The target was a SnoaL-like domain-containing protein from Pseudomonadota.

Target sequence: MPETLERKVERLEALRDIDTLIVDLSRAFDAGPSAQMLRPLFTEDAVFQIDRYGTLSGGETIAQGVAGNADQGFKWTLHYLVSPKVTLDPGHDRAAVDFMLWEVATSASGRAYWIGGRYVAEARKREGNWRFSALELRADLISHYPDGWREKPAALADA

Starting nanobody (VHH) sequence: QVQLQESGGGLVQPGGSLRLSCAASGFTGDFINDSWVRQAPGEGREWVSSINSSGGGTWYADSVKGRFTIARDNVKNTLYLLMDSLKSDDTAVYYCAKDTKDSRLGFETYWGQGTQVTVSS

Modelled complex:
Amino acid sequence: MPETLERKVERLEALRDIDTLIVDLSRAFDAGPSAQMLRPLFTEDAVFQIDRYGTLSGGETIAQGVAGNADQGFKWTLHYLVSPKVTLDPGHDRAAVDFMLWEVATSASGRAYWIGGRYVAEARKREGNWRFSALELRADLISHYPDGWREKPAALADA
Amino acid sequence: QVQLQESGGGLVQPGGSLRLSCAASGFTGDFINDSWVRQAPGEGREWVSSINSSGGGTWYADSVKGRFTIARDNVKNTLYLLMDSLKSDDTAVYYCAKDTKDSRLGFETYWGQGTQVTVSS
């Protein structure tokens, strides 16, 4: 069935807005992380799941939880969130959003790490704004530099 | 809960030796990297040495190469720092740190309480 020009424009605008959401996520992660920058990127009922190890429920909880562990997390990060694939629903108000992670980081112990993984997400448009409603990190690789990794990355248990 | 406890510090004369130990308990996941980090009075923390989870990779700060040896006993779950040819500049509180994958955010550094090493003439 032919899609109207108006519907095509709406779809392209949604794809562009979701690209911006992903960029804003990387900037919020690398700003400390910044709870203030993170909060508007998530719906009130959002869920952030980190592999099998942790789940944060609620947009405020996600923003505070991500930001709140400086002495035991990474003291410096640079996130590359790349290669998004976006599948928009017919109503143009929900999307499946998958993207890749490449990250360099310094741990609180002062050691350098490479992190490779995937984000599997859902975004929803609410009150004219796209926000993550679900975000799952699958970290395929956490590796100490210069130790590196083997022929294939192991699960988190082997890095 | 995760606990790290250092021991083996003390007062030693220049040229002397000490062995530090760090006993670890309460870990449910895997660690990536064990480190010794020291802090002299009025200074920031200084990375000293690291050993990876397999034990095959060891790394040292230039200031301690050839004098310090890091080792781990996987059966006892204990990290060691063998310190030889100690100098006054080595005076510091020594912390063990364990970088792990068992935090709610997929990565976390755990710290011990520290053990004092004092090298004085």

All structures and binding effects described here were predicted computationally rather than measured.

## Round 1: A97S

The predicted effect of A97S in CDR3 was, in a word, unfavorable, and the starting design remained the reference (the best design so far). Binder A97 had only grazed target S109, and the serine variant could not be placed reliably on the target. So marginal a contact did not explain the result.

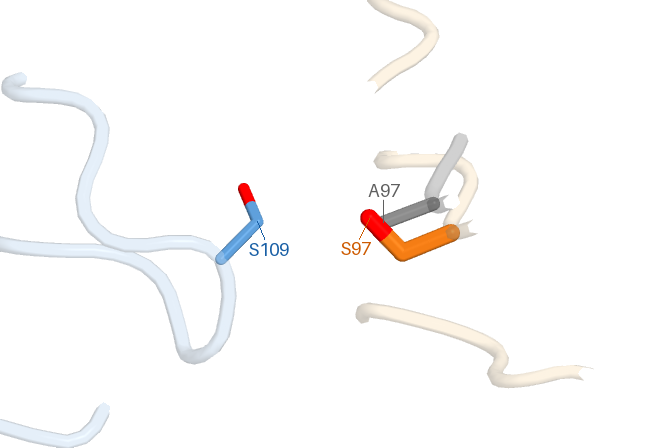
A97S near target S109, with the old side chain in gray, the new one in orange and target residues in blue. Only one of the repeated predictions is pictured each time, with dashes for its possible hydrogen bonds; some don't hold up in repeat predictions, and the text doesn't count them.

## Round 2: R104E

According to the prediction, R104E in CDR3 made the binder worse at holding the target. Binder R104 had rested against target L56, and no dependable pose emerged with glutamate. The shorter, oppositely charged side chain may have offered the leucine less aliphatic surface.

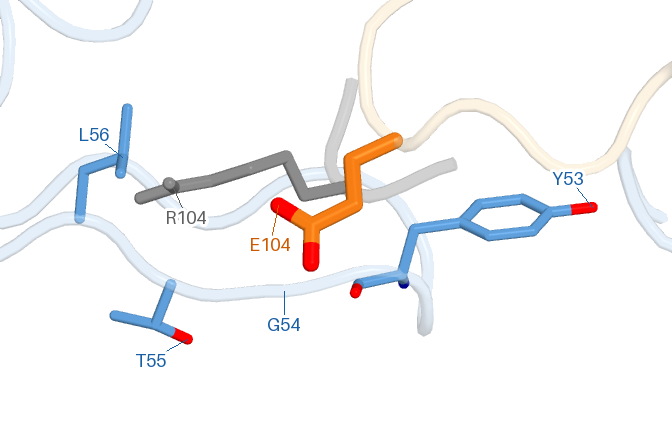
R104E with target Y53, G54, T55 and L56.

## Round 3: T109E

Against the target, the CDR3 variant T109E was predicted to perform worse than the reference. Binder T109 had formed a backbone-to-backbone hydrogen bond with target Q72 and packed against Q72 and A108. The variant's binding mode was uncertain, but a long, charged side chain may have fitted poorly where the two backbones met.

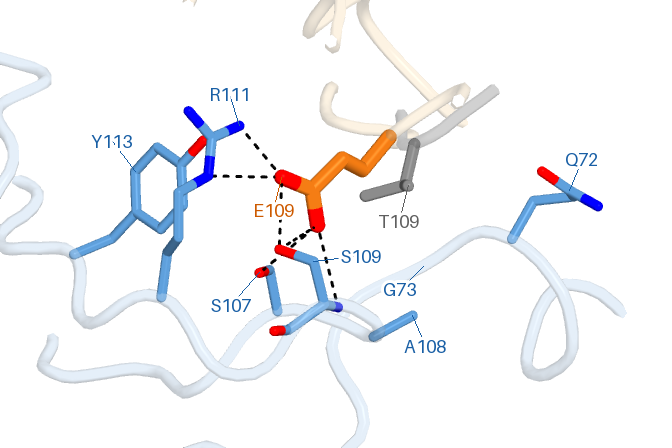
T109E with target residues including Q72, G73, A108 and S109.

## Round 4: I32T

I32T in CDR1 was flagged for a possible loss of predicted affinity. Binder I32 had lain against target Y113 and I142, whereas the variant had no reliable placement. Threonine is also β-branched but is smaller and more polar, which probably suited this hydrophobic patch less well.

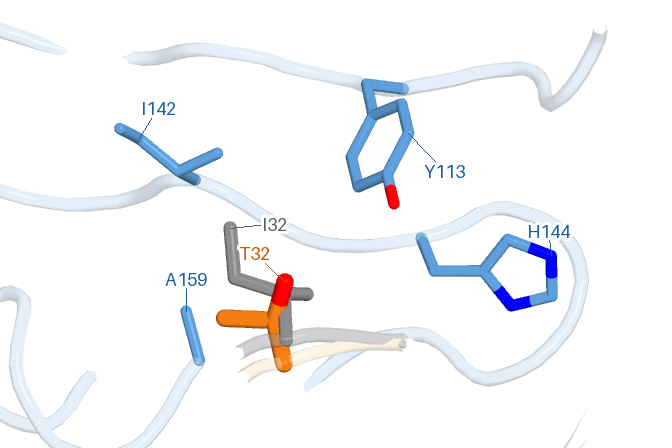
I32T laid onto the earlier design's pose, with target Y113, I142, H144 and A159.

## Round 5: N33F

In a word, the computed outcome of N33F in CDR1 was worse. Binder N33 had made only glancing contact with target R111, Y113 and H144, and the phenylalanine variant yielded no trustworthy complex. A bulky nonpolar ring may have been hard to accommodate beside these residues.

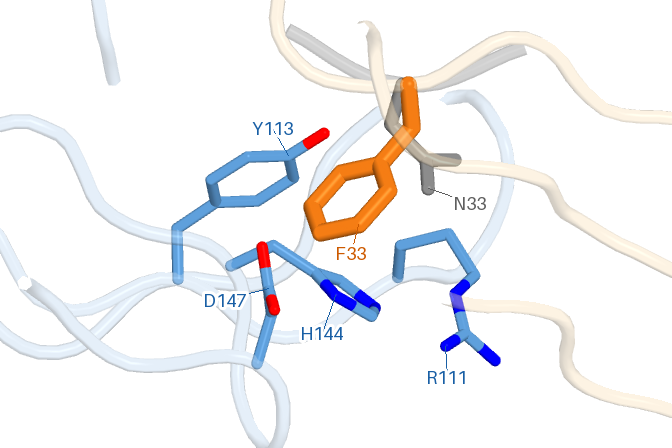
N33F laid onto the earlier design's pose, with target R111, Y113, H144 and D147.

## Round 6: F107M

The prediction indicated that F107M in CDR3 weakened the binder's hold on the target. Binder F107 had nestled among target G73, F74, S107, Y113 and I142, but contacts could not be assigned confidently for the variant. Flexible methionine, although hydrophobic, probably replaced a flat ring poorly between aromatic neighbors.

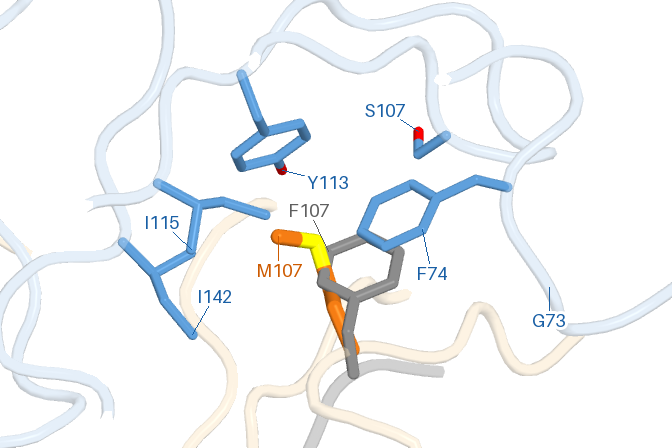
F107M with target G73, F74, S107, Y113, I115 and I142.

## Round 7: F107W

The F107W variant performed worse than the reference when modelled against the target. Tryptophan kept an aromatic ring at the CDR3 position that had contacted target F74, Y113 and I142, yet it gave no well-defined pose. Together with the methionine result, this suggested that the site favored the particular size and shape of phenylalanine.

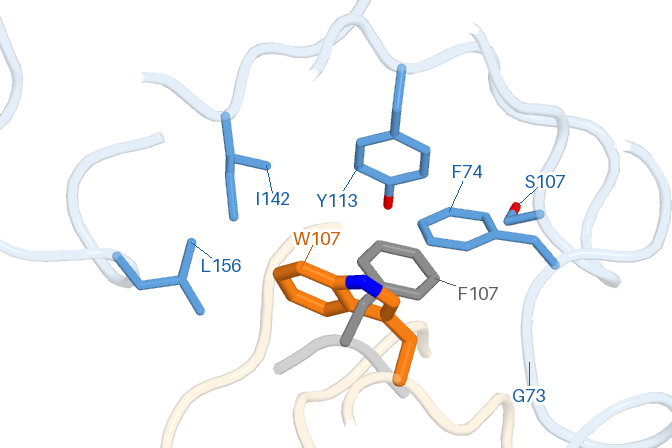
F107W with target G73, F74, S107, Y113, I142 and L156.

## Round 8: S50N

The calculation flagged S50N in CDR2 as a possible affinity loss. Binder S50 had both hydrogen-bonded to and packed against target R111, and the variant's placement was unresolved. Because asparagine can also form hydrogen bonds, its extra bulk was a likelier cause than its polarity.

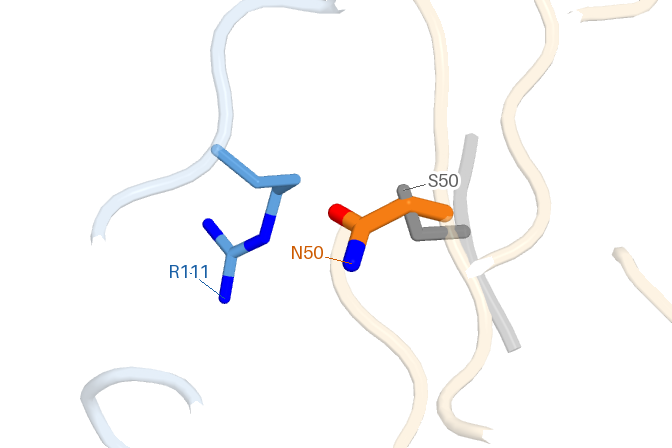
S50N with target R111.

## Round 9: T109Q

Summed up in a word, the prediction for T109Q in CDR3 was unfavorable. The variant gave no credible pose in which to assess the former contacts with target Q72 and A108. Since neutral glutamine also fared worse, charge alone was unlikely to explain the glutamate result. Compact, β-branched threonine may have better supported the backbone hydrogen bond to Q72.

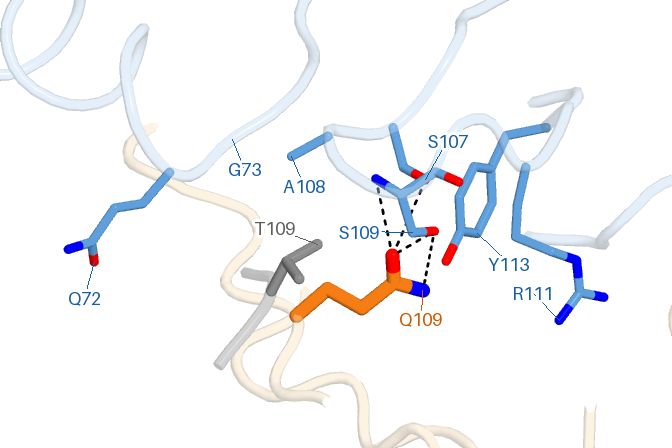
T109Q with target residues including Q72, G73, A108 and S109.

## Round 10: G56D

According to the prediction, G56D in CDR2 made the binder better at holding the target, and the substitution was carried forward into a new reference. Binder G56 had made no consistent contact, whereas D56 formed a salt bridge with target R150. Elsewhere, binder N33 gained packing against target H144, while binder S50 lost its hydrogen bond and packing with target R111. The added charge pairing may have helped outweigh those losses.

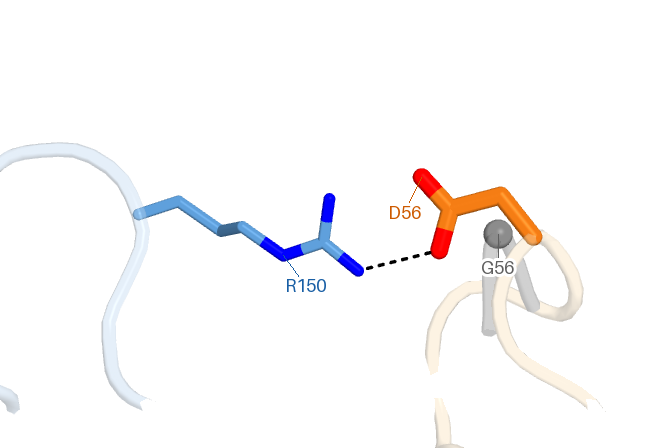
G56D with target R150.

## Round 11: S35R

Against the target, the CDR1 variant S35R was computed to perform far worse than the new reference. Binder S35 had lightly brushed target S109 and R111, and the arginine variant could not be positioned with confidence. A long cationic side chain probably crowded this site and may have been repelled by R111.

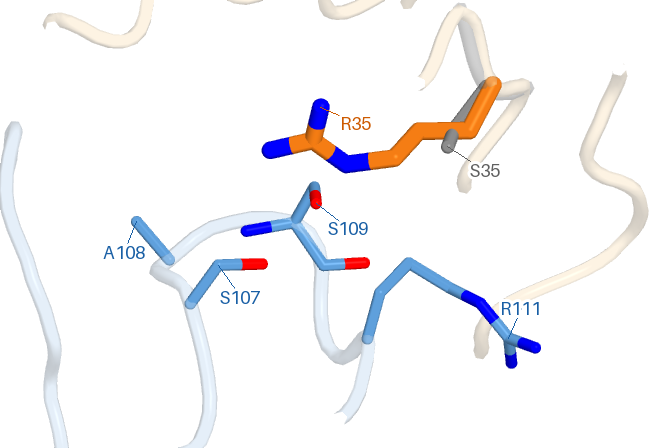
S35R laid onto the earlier design's pose, with target S107, A108, S109 and R111.

## Round 12: E108G

E108G in CDR3 was flagged for a possible gain in predicted affinity and joined G56D in the reference. Binder E108 had packed against target Q72, which G108 only skimmed, so the contacts did not explain the improvement. Glycine may have let the loop settle more comfortably between binder F107 and T109, or removing the negative charge may have helped.

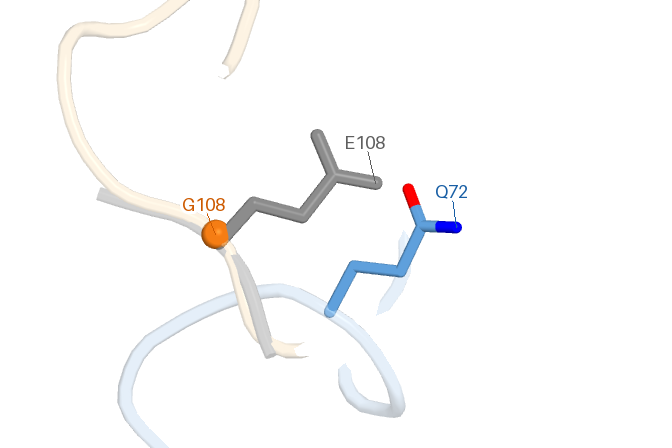
E108G with target Q72.

## Round 13: N33T

The predicted effect of N33T in CDR1 was, in a word, neutral, and it was not retained. Like binder N33, T33 packed against target H144, and it added a hydrogen bond to target Y113. That bond may merely have replaced interactions with water. Taken with N33F, the result suggested a preference for small polar side chains here.

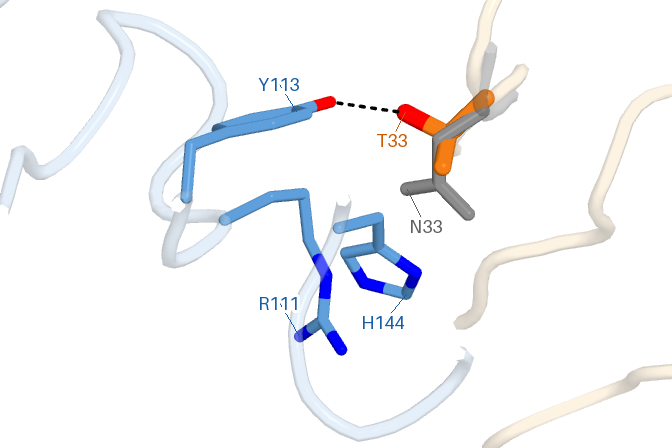
N33T with target R111, Y113 and H144.

## Round 14: W59P

As modelled, W59P in CDR2 left the binder far worse at holding the target. Binder W59 had covered target H144, P146 and D147, whereas P59 lost these contacts and scarcely reached target R111. Removal of the broad aromatic surface was the likely cause, and proline may also have distorted the local backbone.

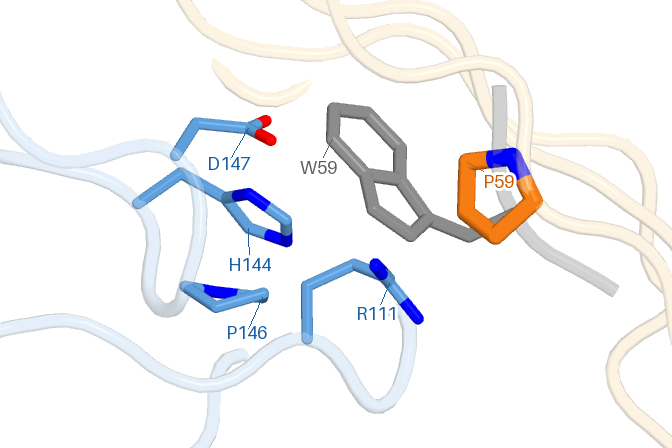
W59P with target R111, H144, P146 and D147.

## Round 15: I32F

The CDR1 variant I32F was predicted to perform on par with the reference, which stayed unchanged. Binder F32 kept the isoleucine's contacts with target Y113 and I142, and binder K101 gained packing against target Y53. In light of the poorer result with threonine, hydrophobic character appeared to matter more than exact shape at this position.

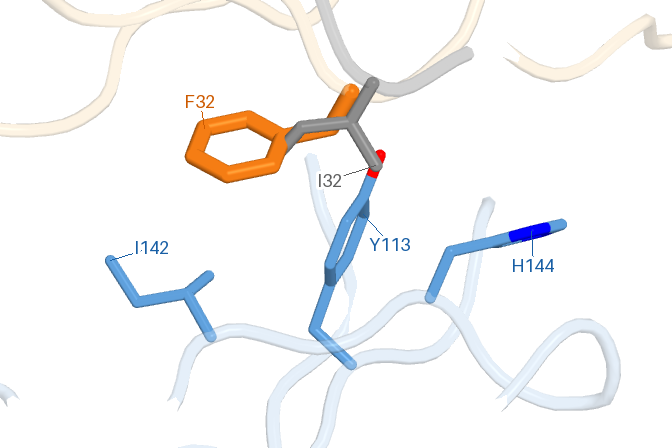
I32F with target Y113, I142 and H144.

## Round 16: S50R

The prediction flagged S50R in CDR2 for a possible large loss of affinity. In this reference, binder S50 again lay against target R111, but no convincing complex was obtained with arginine. Added bulk could account for both S50N and S50R, and positive charge beside R111 plausibly made the latter more severe.

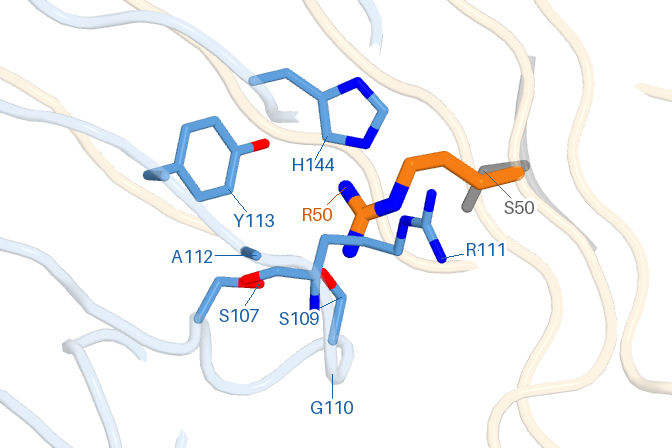
S50R laid onto the earlier design's pose, with target residues including S109, R111, Y113 and H144.

## Round 17: W59Y

In a word, W59Y in CDR2 was computed to be neutral, and the reference kept tryptophan. Binder Y59 preserved the packing against target H144, P146 and D147 and added a hydrogen bond to D147, without net benefit. The contrast with proline suggested that an aromatic face was the main requirement.

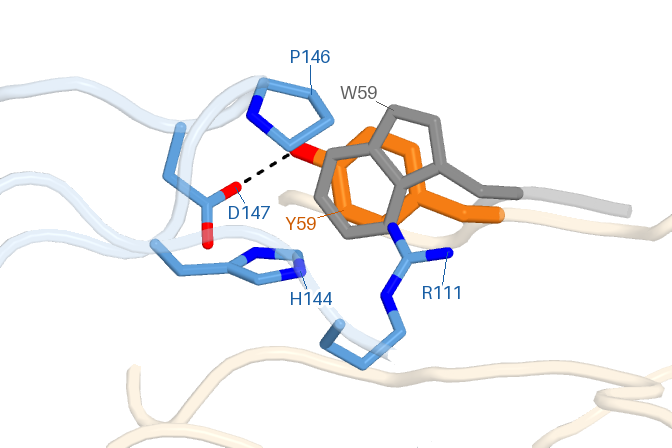
W59Y with target R111, H144, P146 and D147.

## Round 18: F107M

F107M, now made alongside G56D and E108G, was again predicted to loosen the binder's hold and was not kept. In this reference, binder F107 had contacted target F74, S107 and Y113. M107 still reached the two aromatic residues but no longer packed against the serine, consistent with methionine filling the site less well.

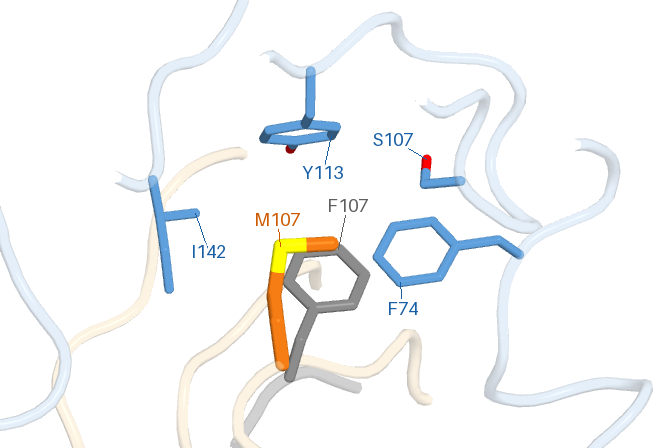
F107M with target F74, S107, Y113 and I142.

## Final design

The best design of the series carried G56D and E108G and was predicted to be far better than the starting design. Its interface was modelled with moderate confidence.

Final sequence: QVQLQESGGGLVQPGGSLRLSCAASGFTGDFINDSWVRQAPGEGREWVSSINSSGDGTWYADSVKGRFTIARDNVKNTLYLLMDSLKSDDTAVYYCAKDTKDSRLGFGTYWGQGTQVTVSS

In the final model, binder D56 lay near the like-charged target D147, and its salt bridge with target R150 was not evident, leaving the reason for its benefit uncertain. Binder R104 no longer showed packing against target L56, while binder framework residue R45 formed a salt bridge with target D71.

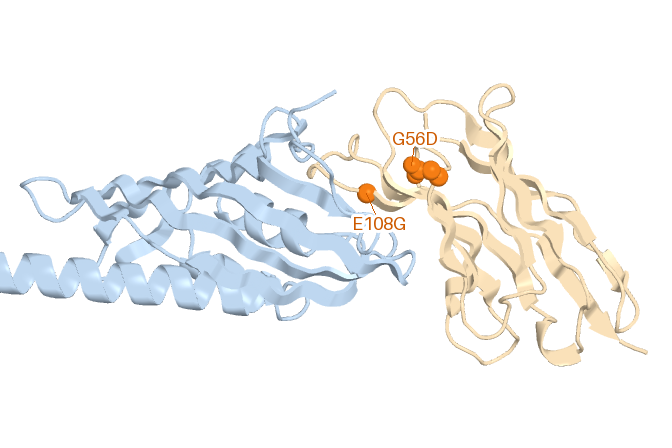
The whole final complex, with the target in pale blue, the binder in pale orange and side chains that differ from the start as orange spheres.

## What the predictions favored

The predictions favored hydrophobic coverage of the target surface around F74, Y113 and I142. Binder position 107 did best with phenylalanine, while position 32 accepted isoleucine or phenylalanine. A second patch, target H144, P146 and D147, favored an aromatic residue at binder position 59, either tryptophan or tyrosine.

Beside target Q72, the preferred binder residues were glycine at 108 and threonine at 109, the latter with a backbone hydrogen bond. Aspartate was favored over glycine at binder position 56, and small polar residues suited positions 33, 35 and 50. Binder D99 hydrogen-bonded to target S107, S109 and Y113, binder N52 to target D147, and binder W111 to the backbone of target D71 in both the starting and final models, although none of these three positions was varied.

The predictions argued most strongly against arginine at binder positions 35 and 50, near target R111, and against proline at 59. They also disfavored threonine at 32, phenylalanine at 33, asparagine at 50, serine at 97, glutamate at 104, methionine or tryptophan at 107, and glutamate or glutamine at 109. Overall, they favored preserving aromatic packing and keeping bulk and positive charge away from the small side chains facing target R111.